User: What is the target, and where does the binder sit?

Model: It is a CGCGG family rSAM-modified RiPP protein from Halobacteria, or possibly one domain of it. A nanobody covers an acid-rich helical stretch, the strand beside it and nearby loops.

User: Here are the starting sequences, numbered sequentially rather than by an antibody scheme.

Target: MTTDSRPADHDRETPDSATDRVHDTSWSANLEHPRHAADRDLVVSEAVAAVEHTTAGHHVNLVTHGDHGHPETYLYDALAERFDGVAYEYVEQCGCGGHVTRVYVE

Nanobody: EVQLVESGGGLVQPGGSLRLSCAASGVTFRNFAMGWFRQAPGKGREFVATHSIFLNRDRTNYADSVKGRFTISRDNAGNSVYLQMNSLRAEDTAVYYCLFRRLIVYRRGERPSYWGQGTQVTVSS

Modelled complex:
Amino acid sequence: MTTDSRPADHDRETPDSATDRVHDTSWSANLEHPRHAADRDLVVSEAVAAVEHTTAGHHVNLVTHGDHGHPETYLYDALAERFDGVAYEYVEQCGCGGHVTRVYVE
Amino acid sequence: EVQLVESGGGLVQPGGSLRLSCAASGVTFRNFAMGWFRQAPGKGREFVATHSIFLNRDRTNYADSVKGRFTISRDNAGNSVYLQMNSLRAEDTAVYYCLFRRLIVYRRGERPSYWGQGTQVTVSS
Repeated sequence: MTTDSRPADHDRETPDSATDRVHDTSWSANLEHPRHAADRDLVVSEAVAAVEHTTAGHHVNLVTHGDHGHPETYLYDALAERFDGVAYEYVEQCGCGGHVTRVYVE
Repeated sequence: EVQLVESGGGLVQPGGSLRLSCAASGVTFRNFAMGWFRQAPGKGREFVATHSIFLNRDRTNYADSVKGRFTISRDNAGNSVYLQMNSLRAEDTAVYYCLFRRLIVYRRGERPSYWGQGTQVTVSS
């Protein structure tokens, strides 16, 4: 799909909000806004929304605020509780300090 | 049921070395991560290192605080992970917990993560 050829530019420059729209290409959700630093529950709820808004056959990179530490300690159980048929891997801590988890839907 | 057994902790002087081991039993998964987190008194559980395999691709990640001093490795034949800890510092003192996490959740509510009971590492002169 030609629309898939542009996710990297879109993902790097201006990741979409987790709740703005359903994504039919692979994308990144920015969960390291200042409001996320103050509120870990918001990080979790918006991560769930980002996965919900990702169509089958695609992935979302969840970029979680570094102030909450590694997402294994608070996020992955919540994802497993809510979704069938997902795979998720920890990719890296980016230079921005955020933690990148890639969630593959179906 | 997945069970994790850590070993190799102990008391060591600053600058010394220890090697931690973790054996996972009850596992048949091919897409999983294993690694180490640690918890010092009064603190939350902190990431140390992980090694994961997903669709024949492996990834290794280290916390910045341990890069260059700690090395994670895995037993190719079994579900064991090792942490070689060199140039140990007082700040490395903690209970070290082995993590096993499956990377694919087929059904909602499947438990993805398993933690060991921990092994104490104390770096003190």

How should I read the comparisons?

Model: All structures and outcomes come from computational prediction, not measurement. Each candidate is compared with the parent, the best design so far.

User: Is F54M an upgrade over the parent?

Model: No, it's a predicted downgrade. In CDR2, Phe54 rests against the target's Ala87, Glu89 and Tyr104. Methionine keeps only Tyr104, and binder Arg59 stops packing on Glu89. The thin, flexible chain probably covers this surface less well.

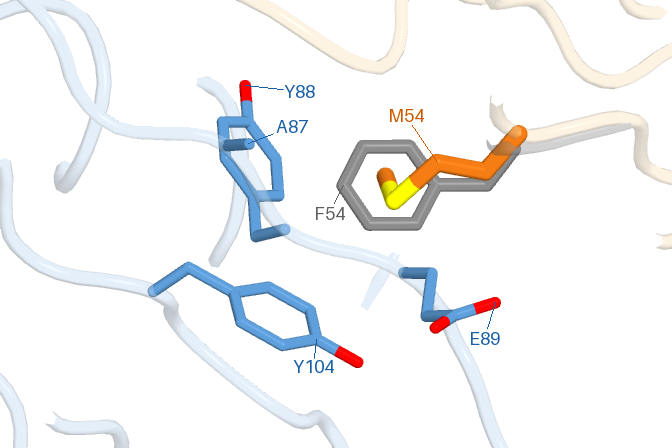
F54M beside target Ala87, Tyr88, Glu89 and Tyr104, with the old side chain gray, the new orange and the target's residues blue. In every panel, a dashed line is a polar contact in that particular model; a bond that most other predictions lack is treated as absent in the text.

User: Is Y106N likely to harm binding?

Model: Yes, it is predicted to. Both side chains at this CDR3 position only graze the target's Asp84 and Gly85. However, binder Arg108 and Gly109 lose hydrogen bonds to the target, and Arg59 loses its Glu89 packing, suggesting an indirect effect through loop shape.

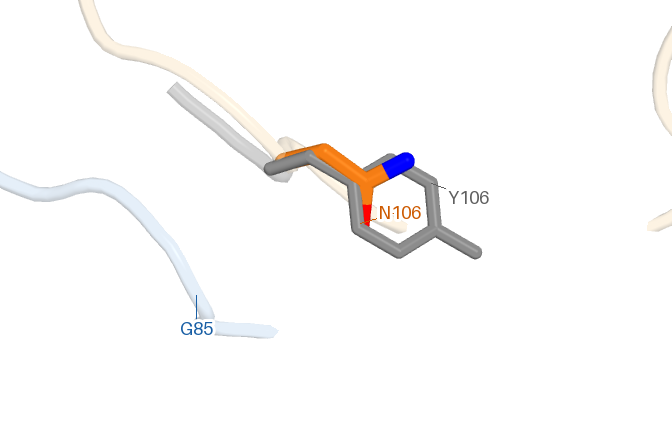
Y106N beside target Gly85.

User: What does R59N do to binding?

Model: It weakens predicted binding. Arg59 in CDR2 packs against the target's Glu89 and Val91 and forms a salt bridge with Glu89. Short, neutral asparagine merely brushes target Tyr90 and Val91. Losing the bridge apparently outweighs removing a positive charge near the target's Arg102.

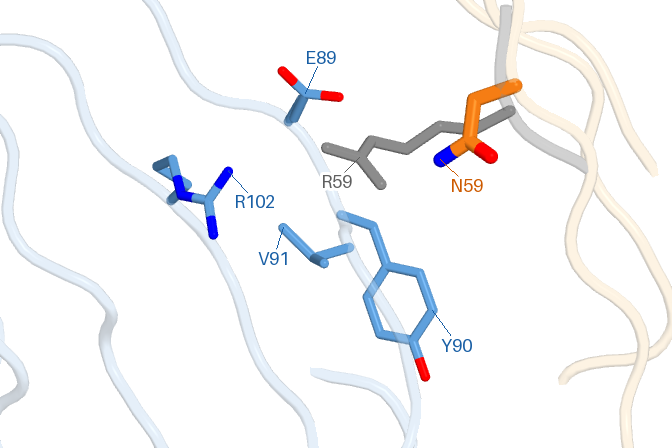
R59N with target Glu89, Tyr90, Val91 and Arg102.

User: Is F54I a favourable change?

Model: No, it is predicted to be very unfavourable. The model cannot place this candidate reliably, so there are no new contacts to read. Isoleucine branches next to the backbone, which may suit this spot poorly.

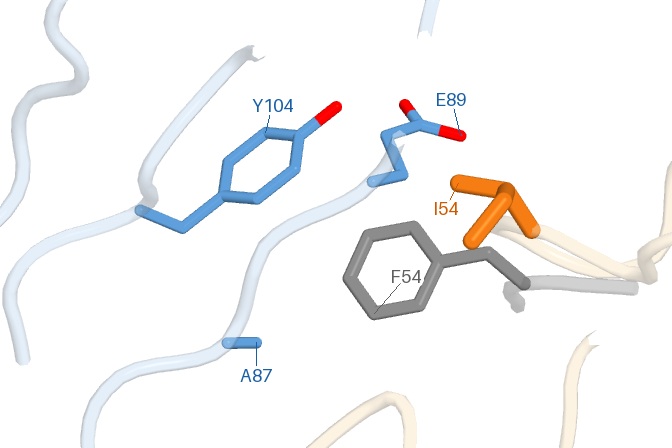
F54I with target Ala87, Glu89 and Tyr104.

User: Evaluate R59L: better binder, worse or equivalent?

Model: A worse binder, by prediction. Leucine keeps the contact with target Val91 but gives up Glu89. As with asparagine, the missing salt bridge is the likely cost.

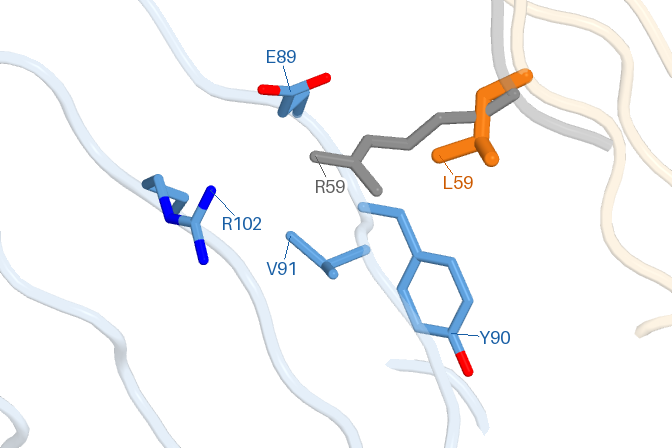
R59L with target Glu89, Tyr90, Val91 and Arg102.

User: Can L103F be regarded as beneficial?

Model: No, it is modelled as detrimental. This CDR3 residue keeps its backbone hydrogen bond to target Tyr88, and the ring adds packing on Tyr88 and Glu89. But binder Phe54 loses target Ala87, and Arg108 stops packing on target Asp84. The added bulk may displace other contacts.

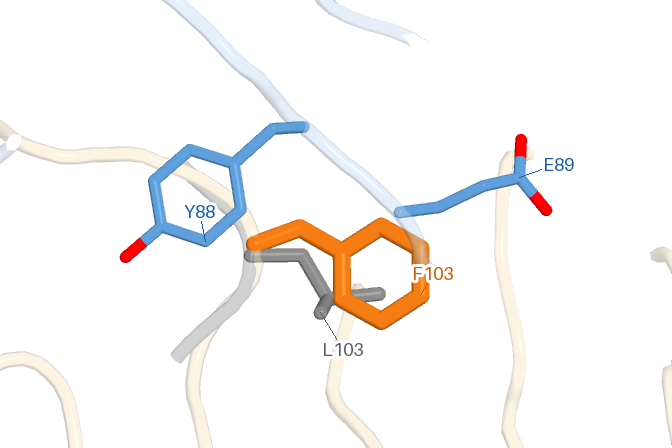
L103F with target Tyr88 and Glu89.

User: Is L99K/R101H/R108H an upgrade?

Model: No, it's a large predicted downgrade, with no trustworthy placement. In the parent's CDR3, Leu99 touches target Glu72, Arg101 forms a salt bridge with it, and Arg108 lies along target Glu81 to Asp84. No single substitution can be blamed.

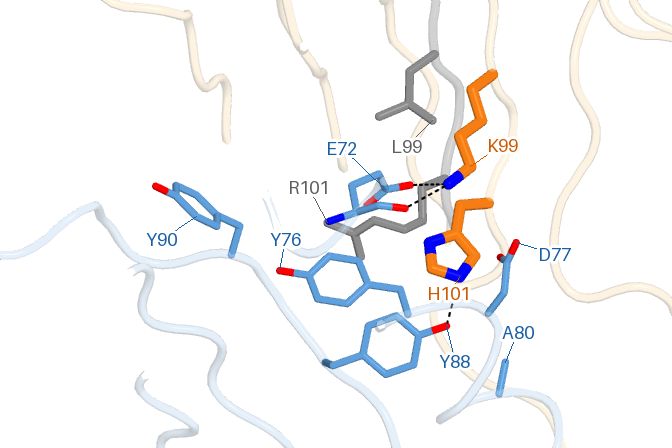
L99K and R101H with target Glu72, Tyr76, Asp77, Ala80, Tyr88 and Tyr90.

User: Is V105L likely to be harmful?

Model: No, it is predicted to be beneficial, and this candidate becomes the parent. Like valine, leucine at this CDR3 position packs on target Ala80 and Tyr88 and makes backbone hydrogen bonds with Gly85 and Val86. It adds packing on Val86, while binder Arg102 gains a backbone hydrogen bond to Tyr88. Fuller filling of the hydrophobic space between helix and strand plausibly outweighs losing binder Gly109's hydrogen bond and Arg59's Glu89 packing.

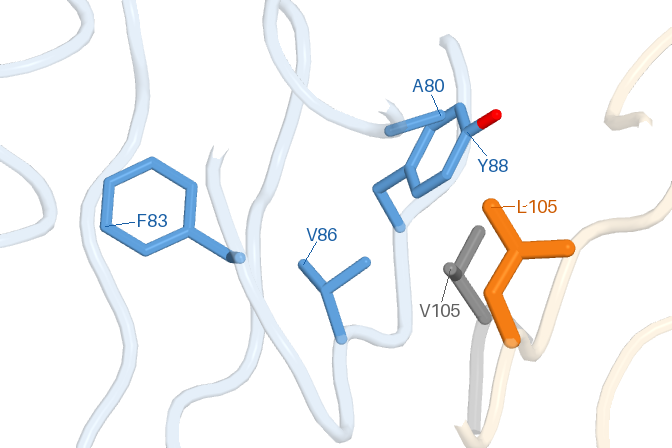
V105L with target Ala80, Phe83, Val86 and Tyr88.

User: What does L99I do?

Model: It weakens modelled binding. Both isomers touch target Glu72. Binder Gly109 and Ser113 gain hydrogen bonds, while Arg101 loses a salt bridge that it makes with target Asp77 in the parent. That mixed exchange doesn't clearly explain the result.

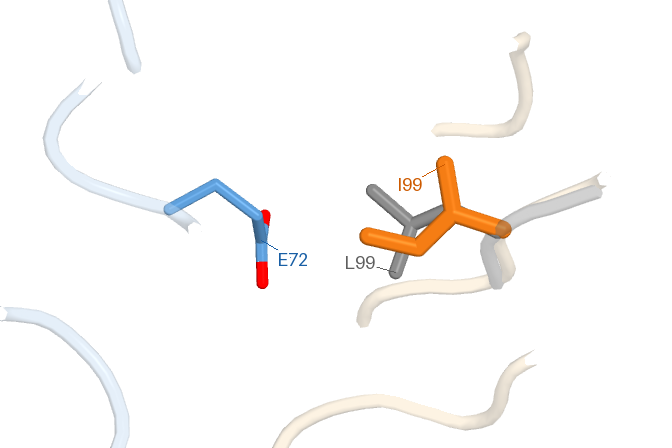
L99I beside target Glu72.

User: Is F54I/L105V/R108A favourable?

Model: No, the prediction is strongly unfavourable and offers no dependable complex. The candidate repeats F54I, reverses V105L and removes the arginine lying against target Glu81 and Arg82. Each could contribute.

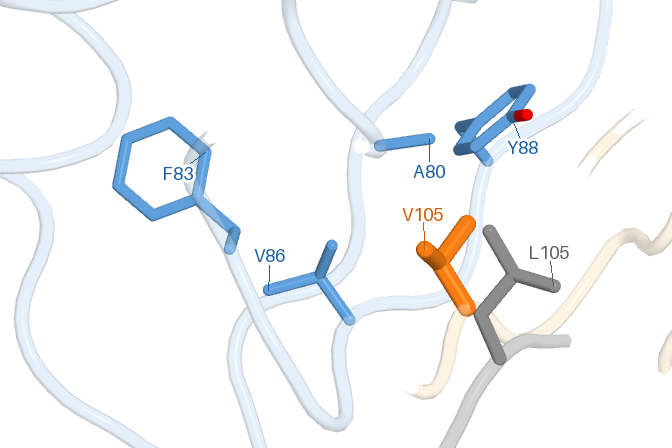
L105V with target Ala80, Phe83, Val86 and Tyr88.

User: How does F54L/R101S/Y106R compare with the parent?

Model: It is a better predicted binder, and all three substitutions carry forward. Leu54 keeps target Glu89 and Tyr104 but loses Ala87. Ser101 retains a hydrogen bond to target Tyr88, giving up arginine's packing and its salt bridges with Glu72 and Asp77. Binder Arg106, like the tyrosine, only skims target Asp84 and Gly85.

Elsewhere in the binder, Leu103 gains packing on target Tyr88, and Gly109 and Ser113 regain hydrogen bonds, while Arg57 loses its salt bridge and Ile104 its packing. CDR3 may settle better, but no one substitution can take the credit.

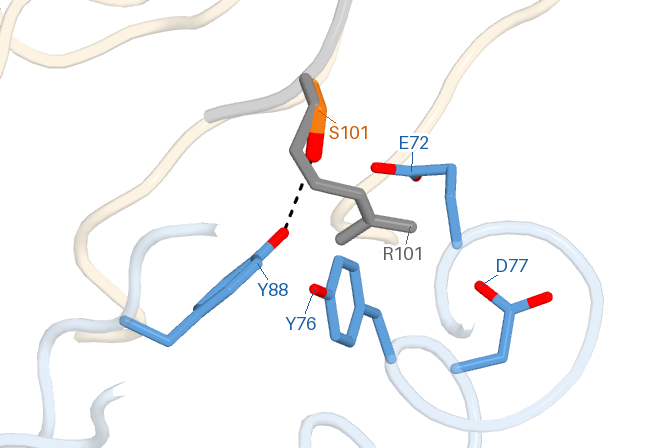
R101S with target Glu72, Tyr76, Asp77 and Tyr88.

User: Can E110M be considered beneficial?

Model: No, it is predicted to be highly detrimental. Glu110 in CDR3 hardly touches target Ala80, and methionine makes no consistent contact. Yet the nanobody shifts, losing Asn61's hydrogen bond to target Val91 and Pro112's packing on target Asp77. The glutamate may support the loop's shape.

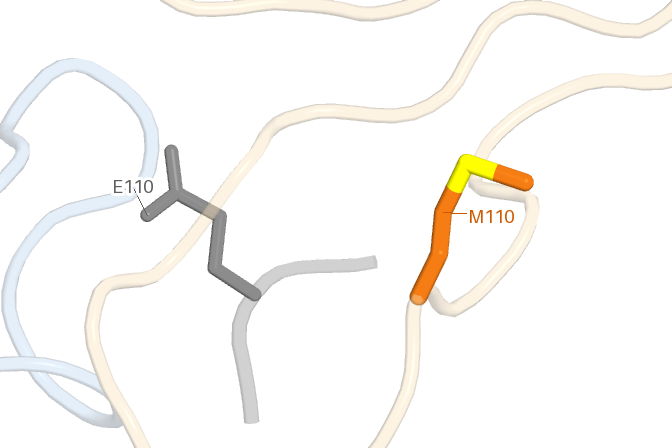
E110M, with the old binder laid onto the new pose and no target residue close enough to draw.

User: Is L99F an upgrade?

Model: No, it's a steep predicted downgrade. Phenylalanine touches target Glu72 just as leucine does, so the contacts don't explain it. Taken with L99I, it suggests that this position needs leucine's particular shape.

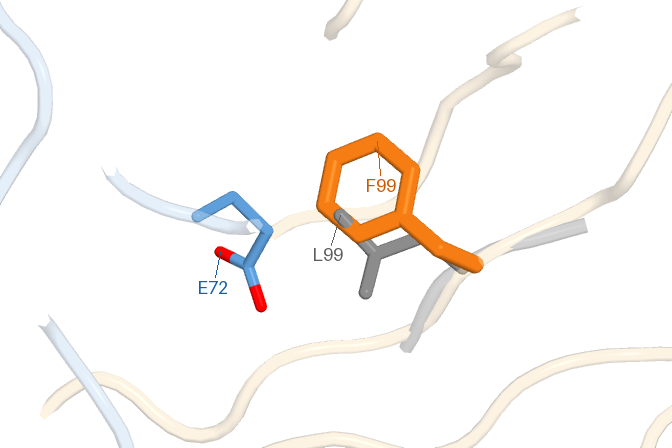
L99F beside target Glu72.

User: Is S113Q likely to hurt binding?

Model: Yes, severely, according to the model. Ser113, late in CDR3, hydrogen bonds to target Glu72. Glutamine packs against that residue and bonds to its backbone instead. A short hydroxyl side chain probably meets the acidic group better.

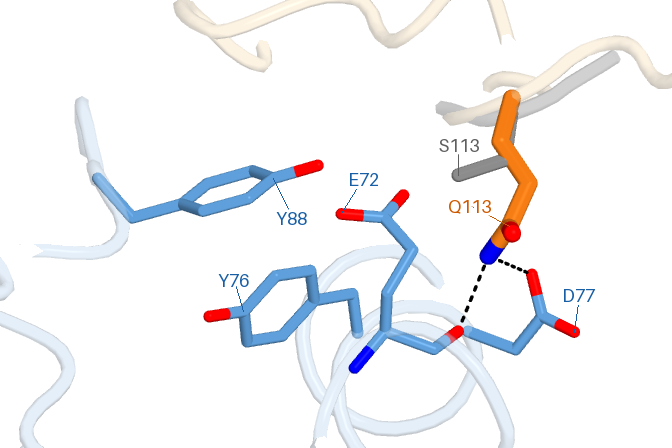
S113Q with target Glu72, Tyr76, Asp77 and Tyr88.

User: What does R108L do?

Model: It greatly weakens predicted binding, leaving the placement uncertain. In the parent, Arg108 lies against target Glu81, Arg82 and Phe83 at the helix end. Arginine's reach and positive charge may suit this acidic region, consistent with the earlier candidates carrying histidine or alanine here.

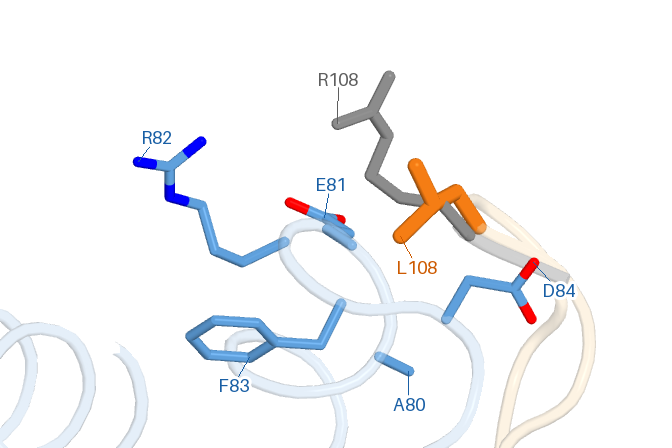
R108L with target Ala80, Glu81, Arg82, Phe83 and Asp84.

User: Is S101L/R107N/S113K a favourable combination?

Model: No, it is computed to be very unfavourable, with no reliable binding mode. It replaces the serines that hydrogen bond to target Tyr88 and Glu72, plus an arginine that just brushes target Phe83 and Asp84. Crowding is plausible, but the effects can't be separated.

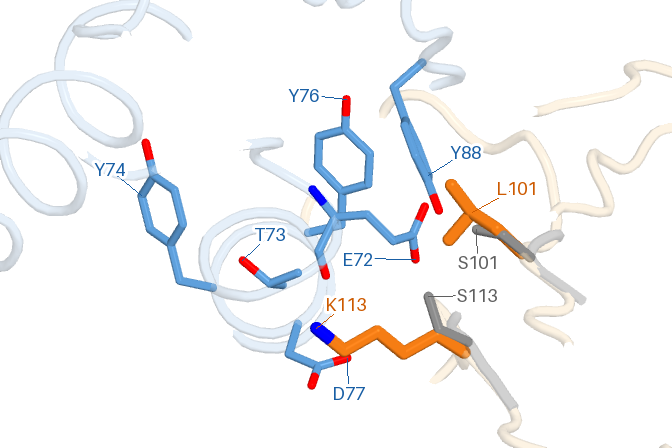
S101L and S113K, laid onto the parent's pose, with target Glu72, Thr73, Tyr74, Tyr76, Asp77 and Tyr88.

User: Evaluate L55R: better, worse or equivalent?

Model: Better in the prediction, so it is kept. Leu55 in CDR2 has no lasting target contact, whereas arginine forms a salt bridge with the target's Glu106. That new charge pair probably explains the gain.

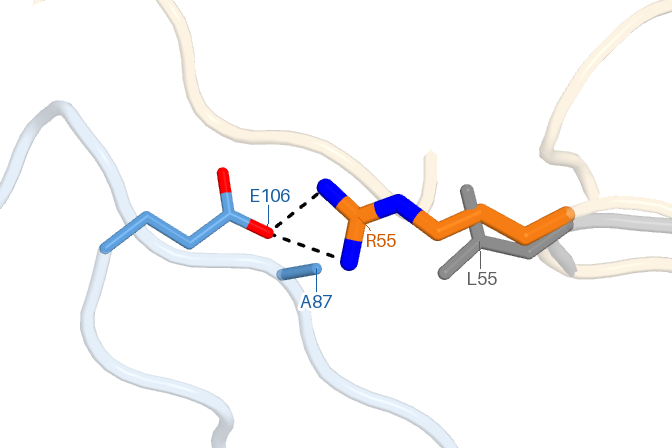
L55R with target Ala87 and Glu106.

User: Which design is best overall?

Model: This last candidate, which carries F54L/L55R/R101S/V105L/Y106R. It is predicted to bind far better than the starting nanobody, with a confidently modelled interface.

Final sequence: EVQLVESGGGLVQPGGSLRLSCAASGVTFRNFAMGWFRQAPGKGREFVATHSILRNRDRTNYADSVKGRFTISRDNAGNSVYLQMNSLRAEDTAVYYCLFSRLILRRRGERPSYWGQGTQVTVSS

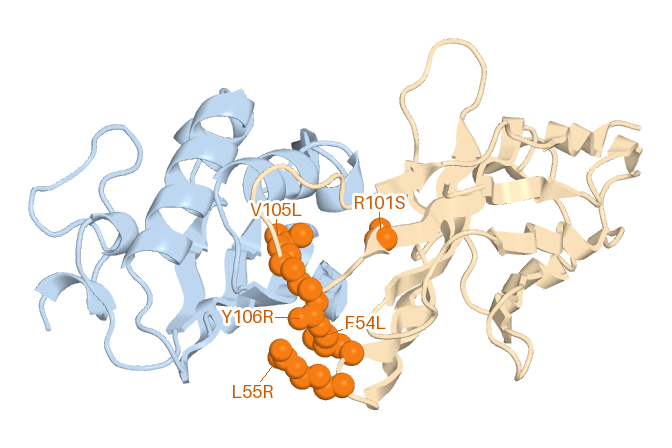
The whole final complex, target pale blue and binder pale orange, with side chains that differ from the start as orange spheres.

User: What does this target want from a binder?

Model: The predictions favour a CDR3 whose backbone pairs with the target strand at Gly85, Val86 and Tyr88, with binder Leu105 filling the space among target Leu79, Ala80, Val86 and Tyr88. They favour arginines on the acidic surface: binder Arg55 for target Glu106, Arg57 and Arg59 for Glu89, and Arg108 by Glu81.

Around target Glu72, shape seems to matter more than charge. In the final model, binder Ser101 and Ser113 both hydrogen bond to it, while Leu99 and framework Phe37 and Trp115 pack against it. Binder position 54 accommodates phenylalanine or, in combination, leucine against target Tyr104.

In the binder, the predictions argue against methionine or isoleucine at 54, isoleucine or phenylalanine at 99, phenylalanine at 103, longer side chains at 113, and removing Arg59 or Arg108. Even CDR3 positions with little target contact need care, as Y106N and E110M both weaken predicted binding.